Interviewer: What is the target?

Designer: The sporulation inhibitor of replication protein SirA, from Priestia koreensis. The site is mostly helical, mixing aromatic and aliphatic side chains with charged ones.

Interviewer: The target sequence is: MMRKYDIYLIEKEVANHYYQRAGLIFQLFKDFQQPSHIQYDELKKQVEYITKPLPIEELEDAIESAFLHTTAFFKGEKQYKLSILKTQSRARIKMYDRLISLEGIGGVDAETAFFEVLRKLNPYFLAMDFTKEQYGWLTPIKTKKFI

The starting design, a 94-residue minibinder, is: DEDDDAIERIIREELRDFREELKENGDDEDRPSYVKIILLILFMYLNSLRRRRESDSSFDERIDRKIERIETLIAEIENNGEVDLDELRRVIEN

The predicted pose of the binder on its target:
């Protein structure tokens, strides 16, 4: 069974304001998943209003630095594959102008490794699984609480 | 729908809060941030009303009027950077 994540870089002010209410912006992205939507062009503009273009060169440098010496790492045009034999984990990451498409098969270690690279690069990545209707920020709030 | 009503109540509460922030602080350095969030809230509200309109087999003039008011507010913000605070209040209250 394949797991699929759509990952966007959210505008700083939007991310900071909706950090604890990301479900509201998740709904916008859910509506945007329907290319036949009668307001699709408007939804596209709304998504572009709240997101930023991906820093493609920076992303490619970070991914390659993390995995280039890994035996089961394969580089393509704005696309990478990673396999971790120990846990039978495989993942593929594809990068578009504003969207990162990440797919995982088997164990979760391969996509988790890609998540780790992304979260170190920028705190405002939002990952979304539309099939399971789950979402989350890749960078957790760094808060030390004394209970 | 109960979930849609709860979402719209949250949207209206946030819209009310940011209208007040813009009204009190509209001339400071944070104005672009307030306007950006207001516009996003209007997007979410518009999309929620359109979903409710689609699920309703009958025409509903109140929903259609509110959609039109929100569309006008969005257009004014997008074209001029202008937020009509009185019209925004009318959208929140109706």
């Amino acid at each position: 069974m394949m797991r699929k994540y759509d990952i966007y870089l959210i505008e700083k002010e939007v991310a900071n304001h909706y950090y604890q209410r990301a479900g509201l912006i998740f709904q916008l992205f859910k509506d945007f998943q329907q290319p036949s939507h009668i307001q699709y062009d408007e939804l596209k503009k709304q998504v572009e209003y709240i997101t930023k273009p991906l820093p493609i060169e920076e992303l490619e440098d970070a991914i390659e630095s993390a995995f280039l010496h890994t035996t089961a790492f394969f580089k393509g045009e704005k696309q990478y594959k990673l396999s971790i034999l120990k846990t039978q984990s495989r993942a593929r990451i594809k990068m578009y102008d504003r969207l990162i498409s990440l797919e995982g098969i088997g164990g979760v270690d391969a996509e988790t490794a890609f998540f780790e690279v992304l979260r170190k690069l920028n705190p405002y990545f939002l990952a979304m699984d539309f099939t399971k209707e789950q979402y989350g920020w890749l960078t957790p709030i760094k808060t030390k609480k004394f209970i | 729908d109960e979930d849609d009503d709860a979402i719209e109540r949250i949207i209206r509460e946030e819209l009310r809060d940011f209208r007040e922030e813009l009204k009190e602080n509209g001339d400071d350095e944070d104005r672009p941030s307030y306007v950006k969030i207001i516009l996003l809230i209007l997007f979410m509200y518009l999309n929620s009303l359109r979903r409710r309109r689609e699920s309703d087999s009958s025409f509903d003039e109140r929903i259609d009027r509110k959609i039109e008011r929100i569309e006008t507010l969005i257009a004014e913000i997008e074209n001029n950077g202008e937020v009509d605070l009185d019209e925004l209040r009318r959208v929140i209250e109706n």

How do they meet?

Designer: Every structure and outcome here is computed from a model, not measured. The binder's second helix, including Lys36, Leu40, Phe43 and Met44, lies across the site, while its first helix contributes Glu14 and Phe18. Each mutant is compared with the parent sequence, the best design so far.

Interviewer: What happens with L39S and R50Y, in the second helix?

Designer: The modelled interface deteriorates sharply, leaving no reliable placement. Leu39 rests against the target's Tyr49, and Arg50 meets its Gln39 and forms a salt bridge with its Glu42. Serine is smaller and tyrosine uncharged, so either swap could be responsible.

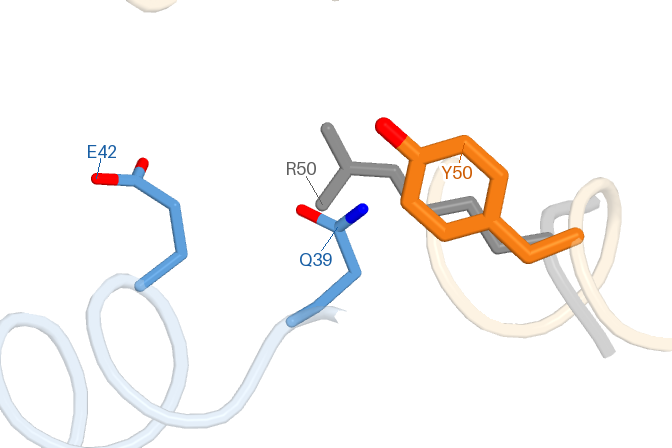
R50Y near the target's Gln39 and Glu42, with the old side chain gray, the new one orange and target residues blue. The close-ups each come from a single predicted structure, whose polar contacts are dashed; the text follows the consensus of the predictions, so the two can differ.

Interviewer: And E21A in the first helix, with M44F in the second?

Designer: This pair is predicted to stabilize the complex and becomes the parent sequence. Met44 contacts the target's Tyr18 and Leu24, and Phe44 also reaches Ile25 and Leu28. The ring plausibly fills that hydrophobic patch better. Binder position 21 has no steady contact either way, though the swaps are not separated.

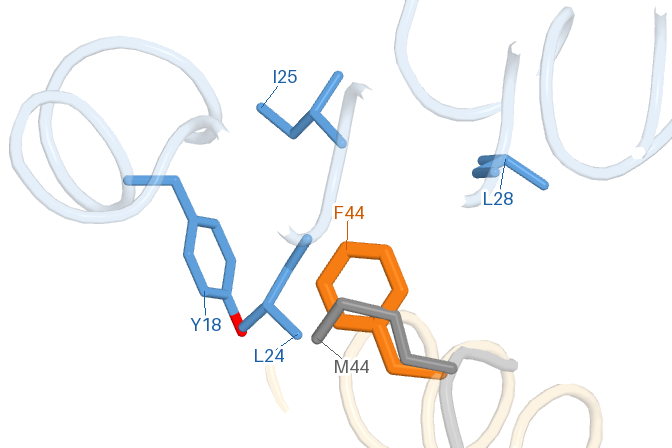
M44F with the target's Tyr18, Leu24, Ile25 and Leu28.

Interviewer: How about S33Q and I41L, in the second helix?

Designer: The mutant comes out behind in the prediction. Old and new side chains alike only graze the target, at Glu13 and Tyr18 respectively. The binder's Glu14 trades packing against the target's Tyr18 for a hydrogen bond to His17, but the contacts offer no clear explanation.

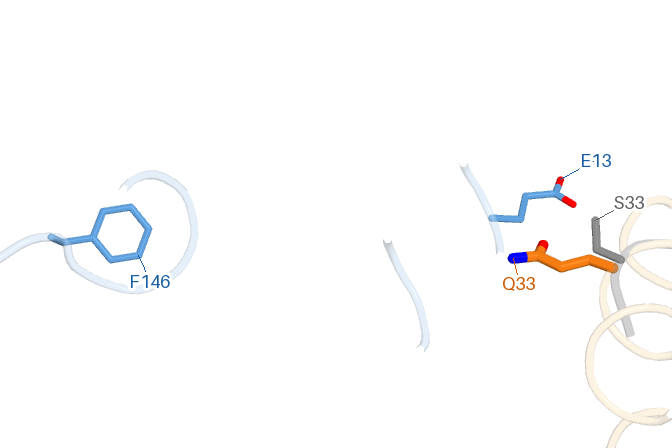
S33Q beside the target's Glu13 and Phe146.

Interviewer: What about F18Y, A21K, K36M and F44W?

Designer: Together they are much less likely to bind, by the model. Binder position 18 loses the target's His17, and Lys21 finds no steady partner. Met36 keeps nonpolar contacts but cannot form lysine's salt bridge to the target's Glu11. Trp44, perhaps too bulky, retains only Leu24 of the hydrophobic patch and adds Gln27.

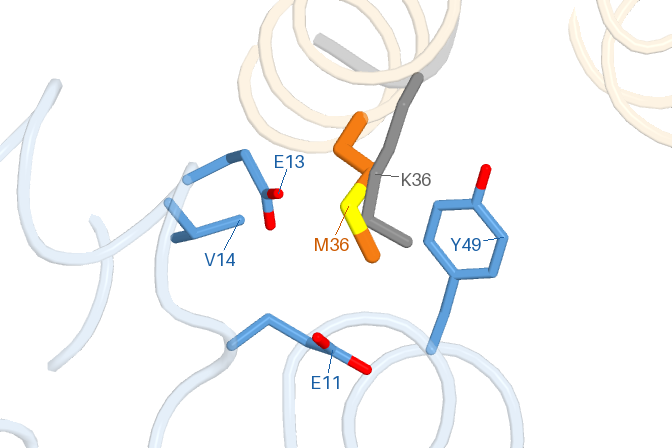
K36M among the target's Glu11, Glu13, Val14 and Tyr49.

Interviewer: And E14D with I41V?

Designer: The prediction is essentially unchanged, so the parent sequence stays. Asp14 preserves the salt bridge to the target's Arg21 and the hydrogen bond to its Tyr18. It loses packing against that ring, while Val41 gains some, which may compensate.

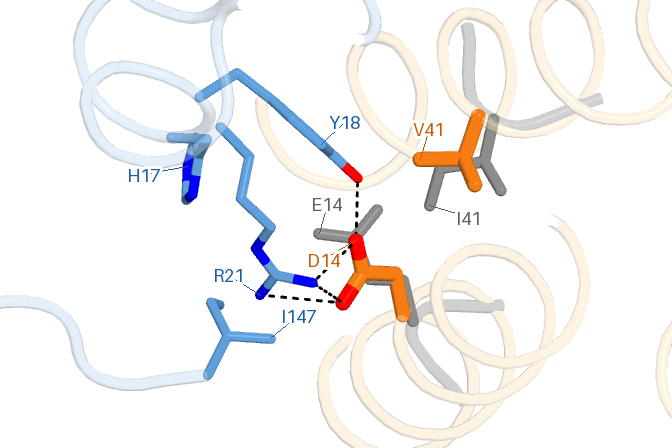
E14D and I41V with the target's His17, Tyr18, Arg21 and Ile147.

Interviewer: How do F18L and K36I fare?

Designer: They underperform badly in silico. Leu18 gives up phenylalanine's contact with the target's His17 and merely brushes Ile147. Ile36 still meets the target's Tyr49 but has no charge for Glu11. Both losses may matter.

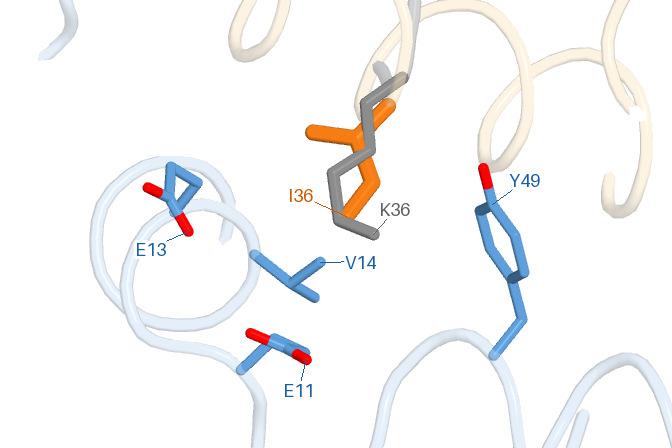
K36I with the target's Glu11, Glu13, Val14 and Tyr49.

Interviewer: Suppose the swaps are I7V, F18L, F43T and F44W.

Designer: That is predicted to destabilize the complex, and the binder shifts. Val7, in the first helix, gains the target's Gln27 and Asp31, but Leu18 only skims His17 and Tyr18. The small Thr43 keeps the target's Gln46 and loses Tyr49. Trp44 hydrogen-bonds to the target's Asp31 while leaving Tyr18 and Ile25. The new contacts apparently fail to repay the lost aromatic packing.

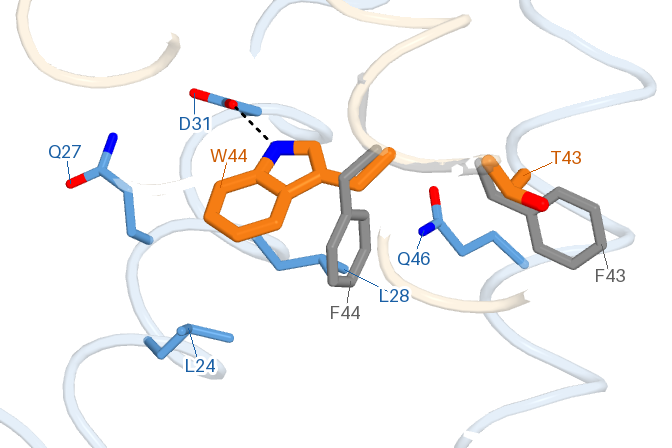
F44W and F43T near the target's Leu24, Gln27, Leu28, Asp31 and Gln46, with the old binder laid onto the new pose.

Interviewer: What of I7V, E14R, D17N and F43Y?

Designer: This mutant falls far behind in the prediction. Arg14 hydrogen-bonds to the backbone of the target's His17, but puts a positive charge beside its Arg21, where glutamate forms a salt bridge. Repulsion is the likeliest cause, since Val7 and Asn17 hardly reach the target and Tyr43 keeps phenylalanine's partners.

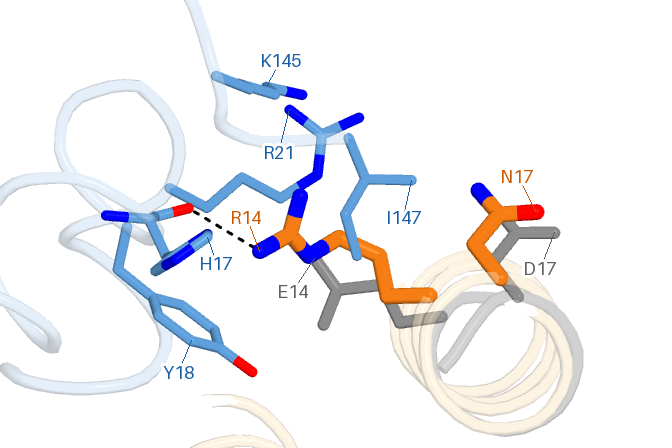
E14R and D17N with the target's His17, Tyr18, Arg21, Lys145 and Ile147.

Interviewer: And L46M with R51G, further along the second helix?

Designer: Binding becomes far less likely, by the model, and no dependable arrangement emerges. Leu46 only grazes the target's Glu42, whereas Arg51 lies against its Gln27 and pairs with its Asp31. Glycine removes that side chain and tends to weaken helices, making it the stronger suspect.

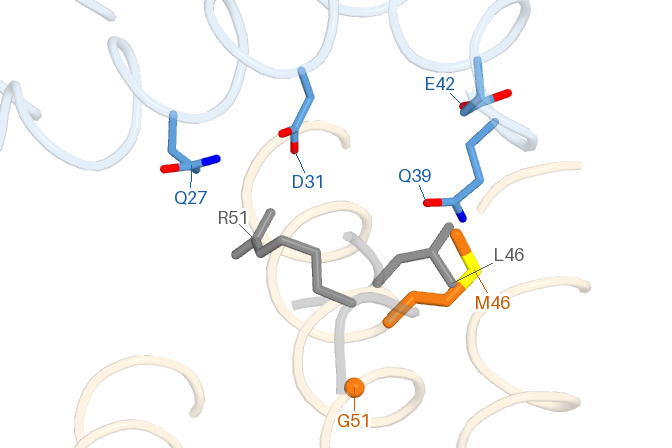
R51G and L46M with the target's Gln27, Asp31, Gln39 and Glu42.

Interviewer: What do I37L, L39R, F43R and E54K do?

Designer: They are predicted to destabilize the complex severely, with no trustworthy docking. In the parent sequence, Ile37 touches the target's His17, Leu39 and Phe43 both meet its Tyr49, and Glu54 has no steady partner. Replacing both nonpolar neighbours of that tyrosine with arginines may be too disruptive.

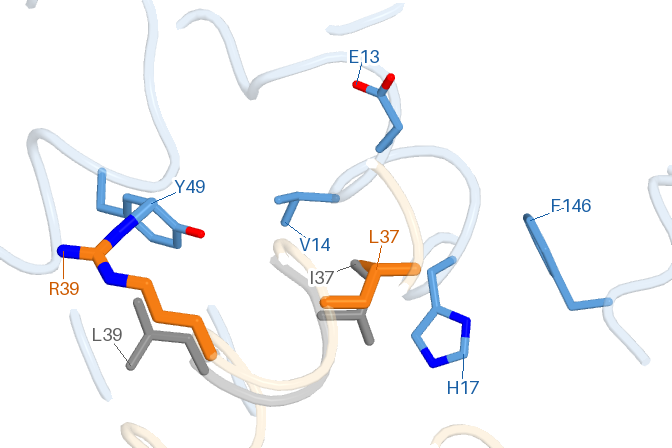
I37L and L39R with the target's Glu13, Val14, His17, Tyr49 and Phe146.

Interviewer: How about E14K, F18M, F43W and R51L?

Designer: The modelled interface deteriorates drastically, and the binder's position is uncertain. The swaps remove the charges that pair with the target's Arg21 and Asp31, and replace the rings against its His17 and Tyr49. No single swap can be blamed.

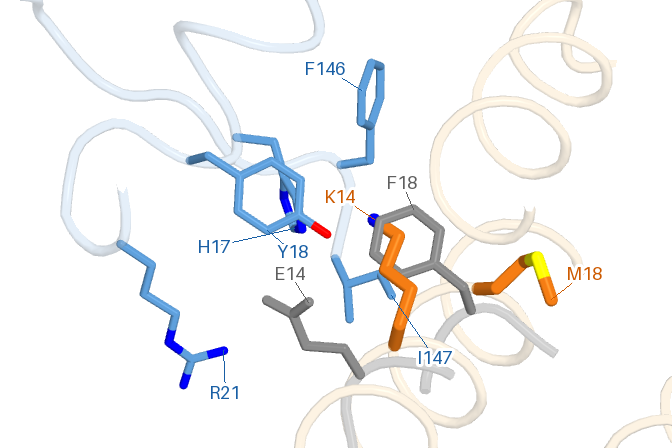
E14K and F18M near the target's His17, Tyr18, Arg21, Phe146 and Ile147, with the mutant laid onto the earlier design's pose.

Interviewer: And E14D, S33I, K36V and L39M?

Designer: This combination underperforms in silico. Asp14 keeps the salt bridge to the target's Arg21, Ile33 gains firmer contact with its Glu13, and Met39 stays against its Tyr49. Val36 forfeits the bridge to the target's Glu11, a plausible cost.

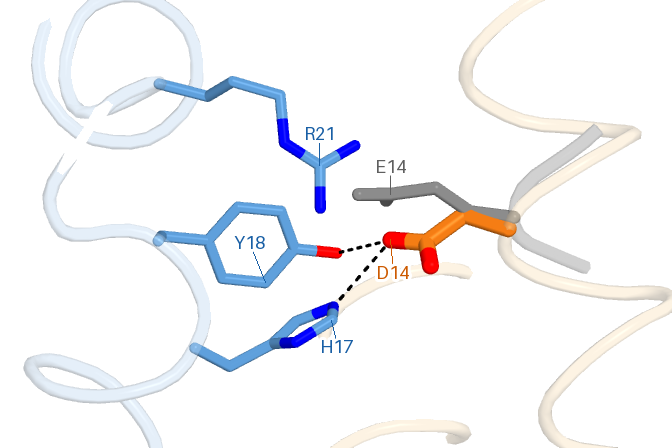
E14D with the target's His17, Tyr18 and Arg21.

Interviewer: What about A21V and Y34L?

Designer: They come out level with the parent sequence in the prediction, so neither is kept. Neither original residue has a steady contact. Leu34 now meets the target's Phe146 and Val21 brushes its Ile147, but these nonpolar loop contacts seem to add little.

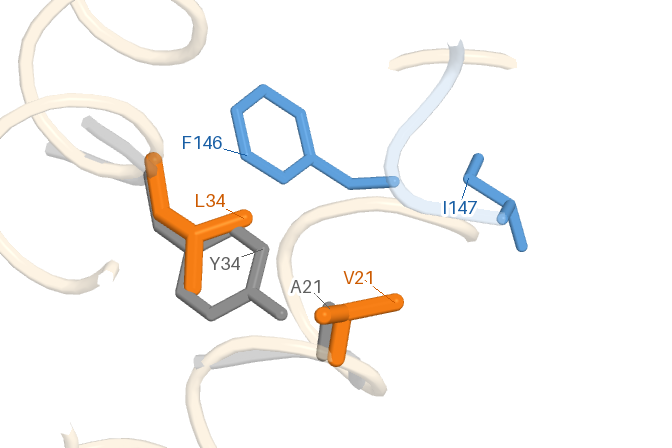
Y34L and A21V beside the target's Phe146 and Ile147.

Interviewer: And S33V, L39K, I41E and R50Y?

Designer: The modelled interface improves, and this becomes the parent sequence. Val33 reaches the target's Phe146, and Lys39 keeps leucine's contact with its Tyr49, presumably through its long carbon chain. Glu41 lies against the target's Tyr18 and hydrogen-bonds to it, as the binder's Glu14 switches to His17. Tyr50 loses the bridge to the target's Glu42, so that bridge appears dispensable here. No swap can take sole credit.

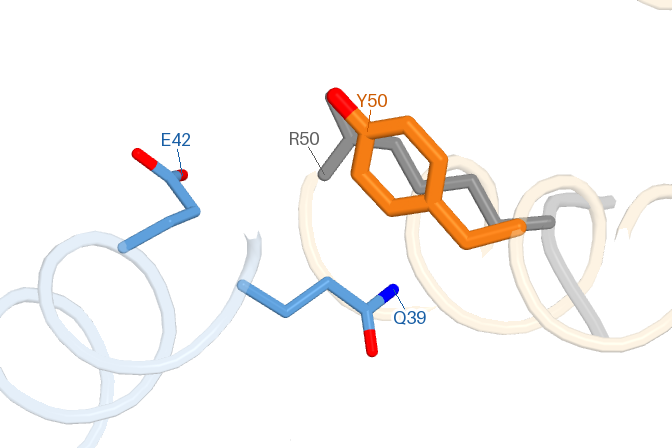
R50Y with the target's Gln39 and Glu42.

Interviewer: What happens with K36I and G81N?

Designer: The mutant comes out far behind in the prediction. Lys36 contacts the target's Val14 and Tyr49 and hydrogen-bonds to the latter's backbone. Ile36 cannot make that bond and scarcely reaches Tyr49, and the binder's Phe44 loses the target's Leu28. Position 81, in a binder loop, has no steady contact either way, so losing the lysine is the likelier cause.

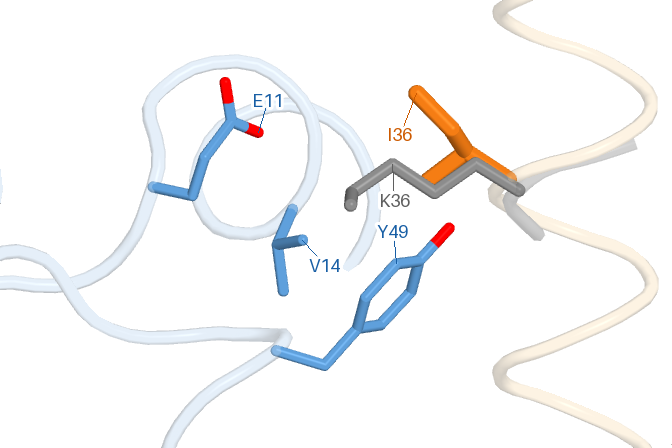
K36I with the target's Glu11, Val14 and Tyr49.

Interviewer: Which design is best overall?

Designer: The one carrying E21A, S33V, L39K, I41E, M44F and R50Y. It outperforms the start in silico, with a confidently predicted interface.

Its sequence is: DEDDDAIERIIREELRDFREALKENGDDEDRPVYVKIIKLELFFYLNSLYRRRESDSSFDERIDRKIERIETLIAEIENNGEVDLDELRRVIEN

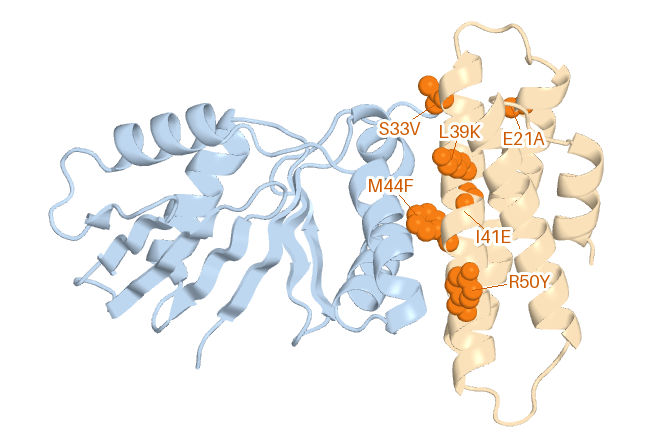
The final complex, with the target pale blue, the binder pale orange and side chains that differ from the start as orange spheres.

Interviewer: So what does this target want from a binder?

Designer: The predictions favor a hydrophobic core on the second helix: Leu40 against the target's Val14 and Tyr18, Phe43 against its Tyr49, and Phe44 in the patch around its Leu24 and Leu28. The binder's Phe18 and Ile37 cover the target's His17.

Around that core, they favor an acid at binder position 14 for the target's Arg21, Lys36 for its Glu11 or Tyr49 backbone, and Arg51 for its Asp31. The best design also hydrogen-bonds through Glu41 to the target's Tyr18 and through Asn47 to its Gln46.

Although the swaps all come in groups, the predictions argue against a positive charge at binder position 14, a nonpolar residue at 36, tryptophan at 44, and giving up Phe18, Phe43 or Arg51.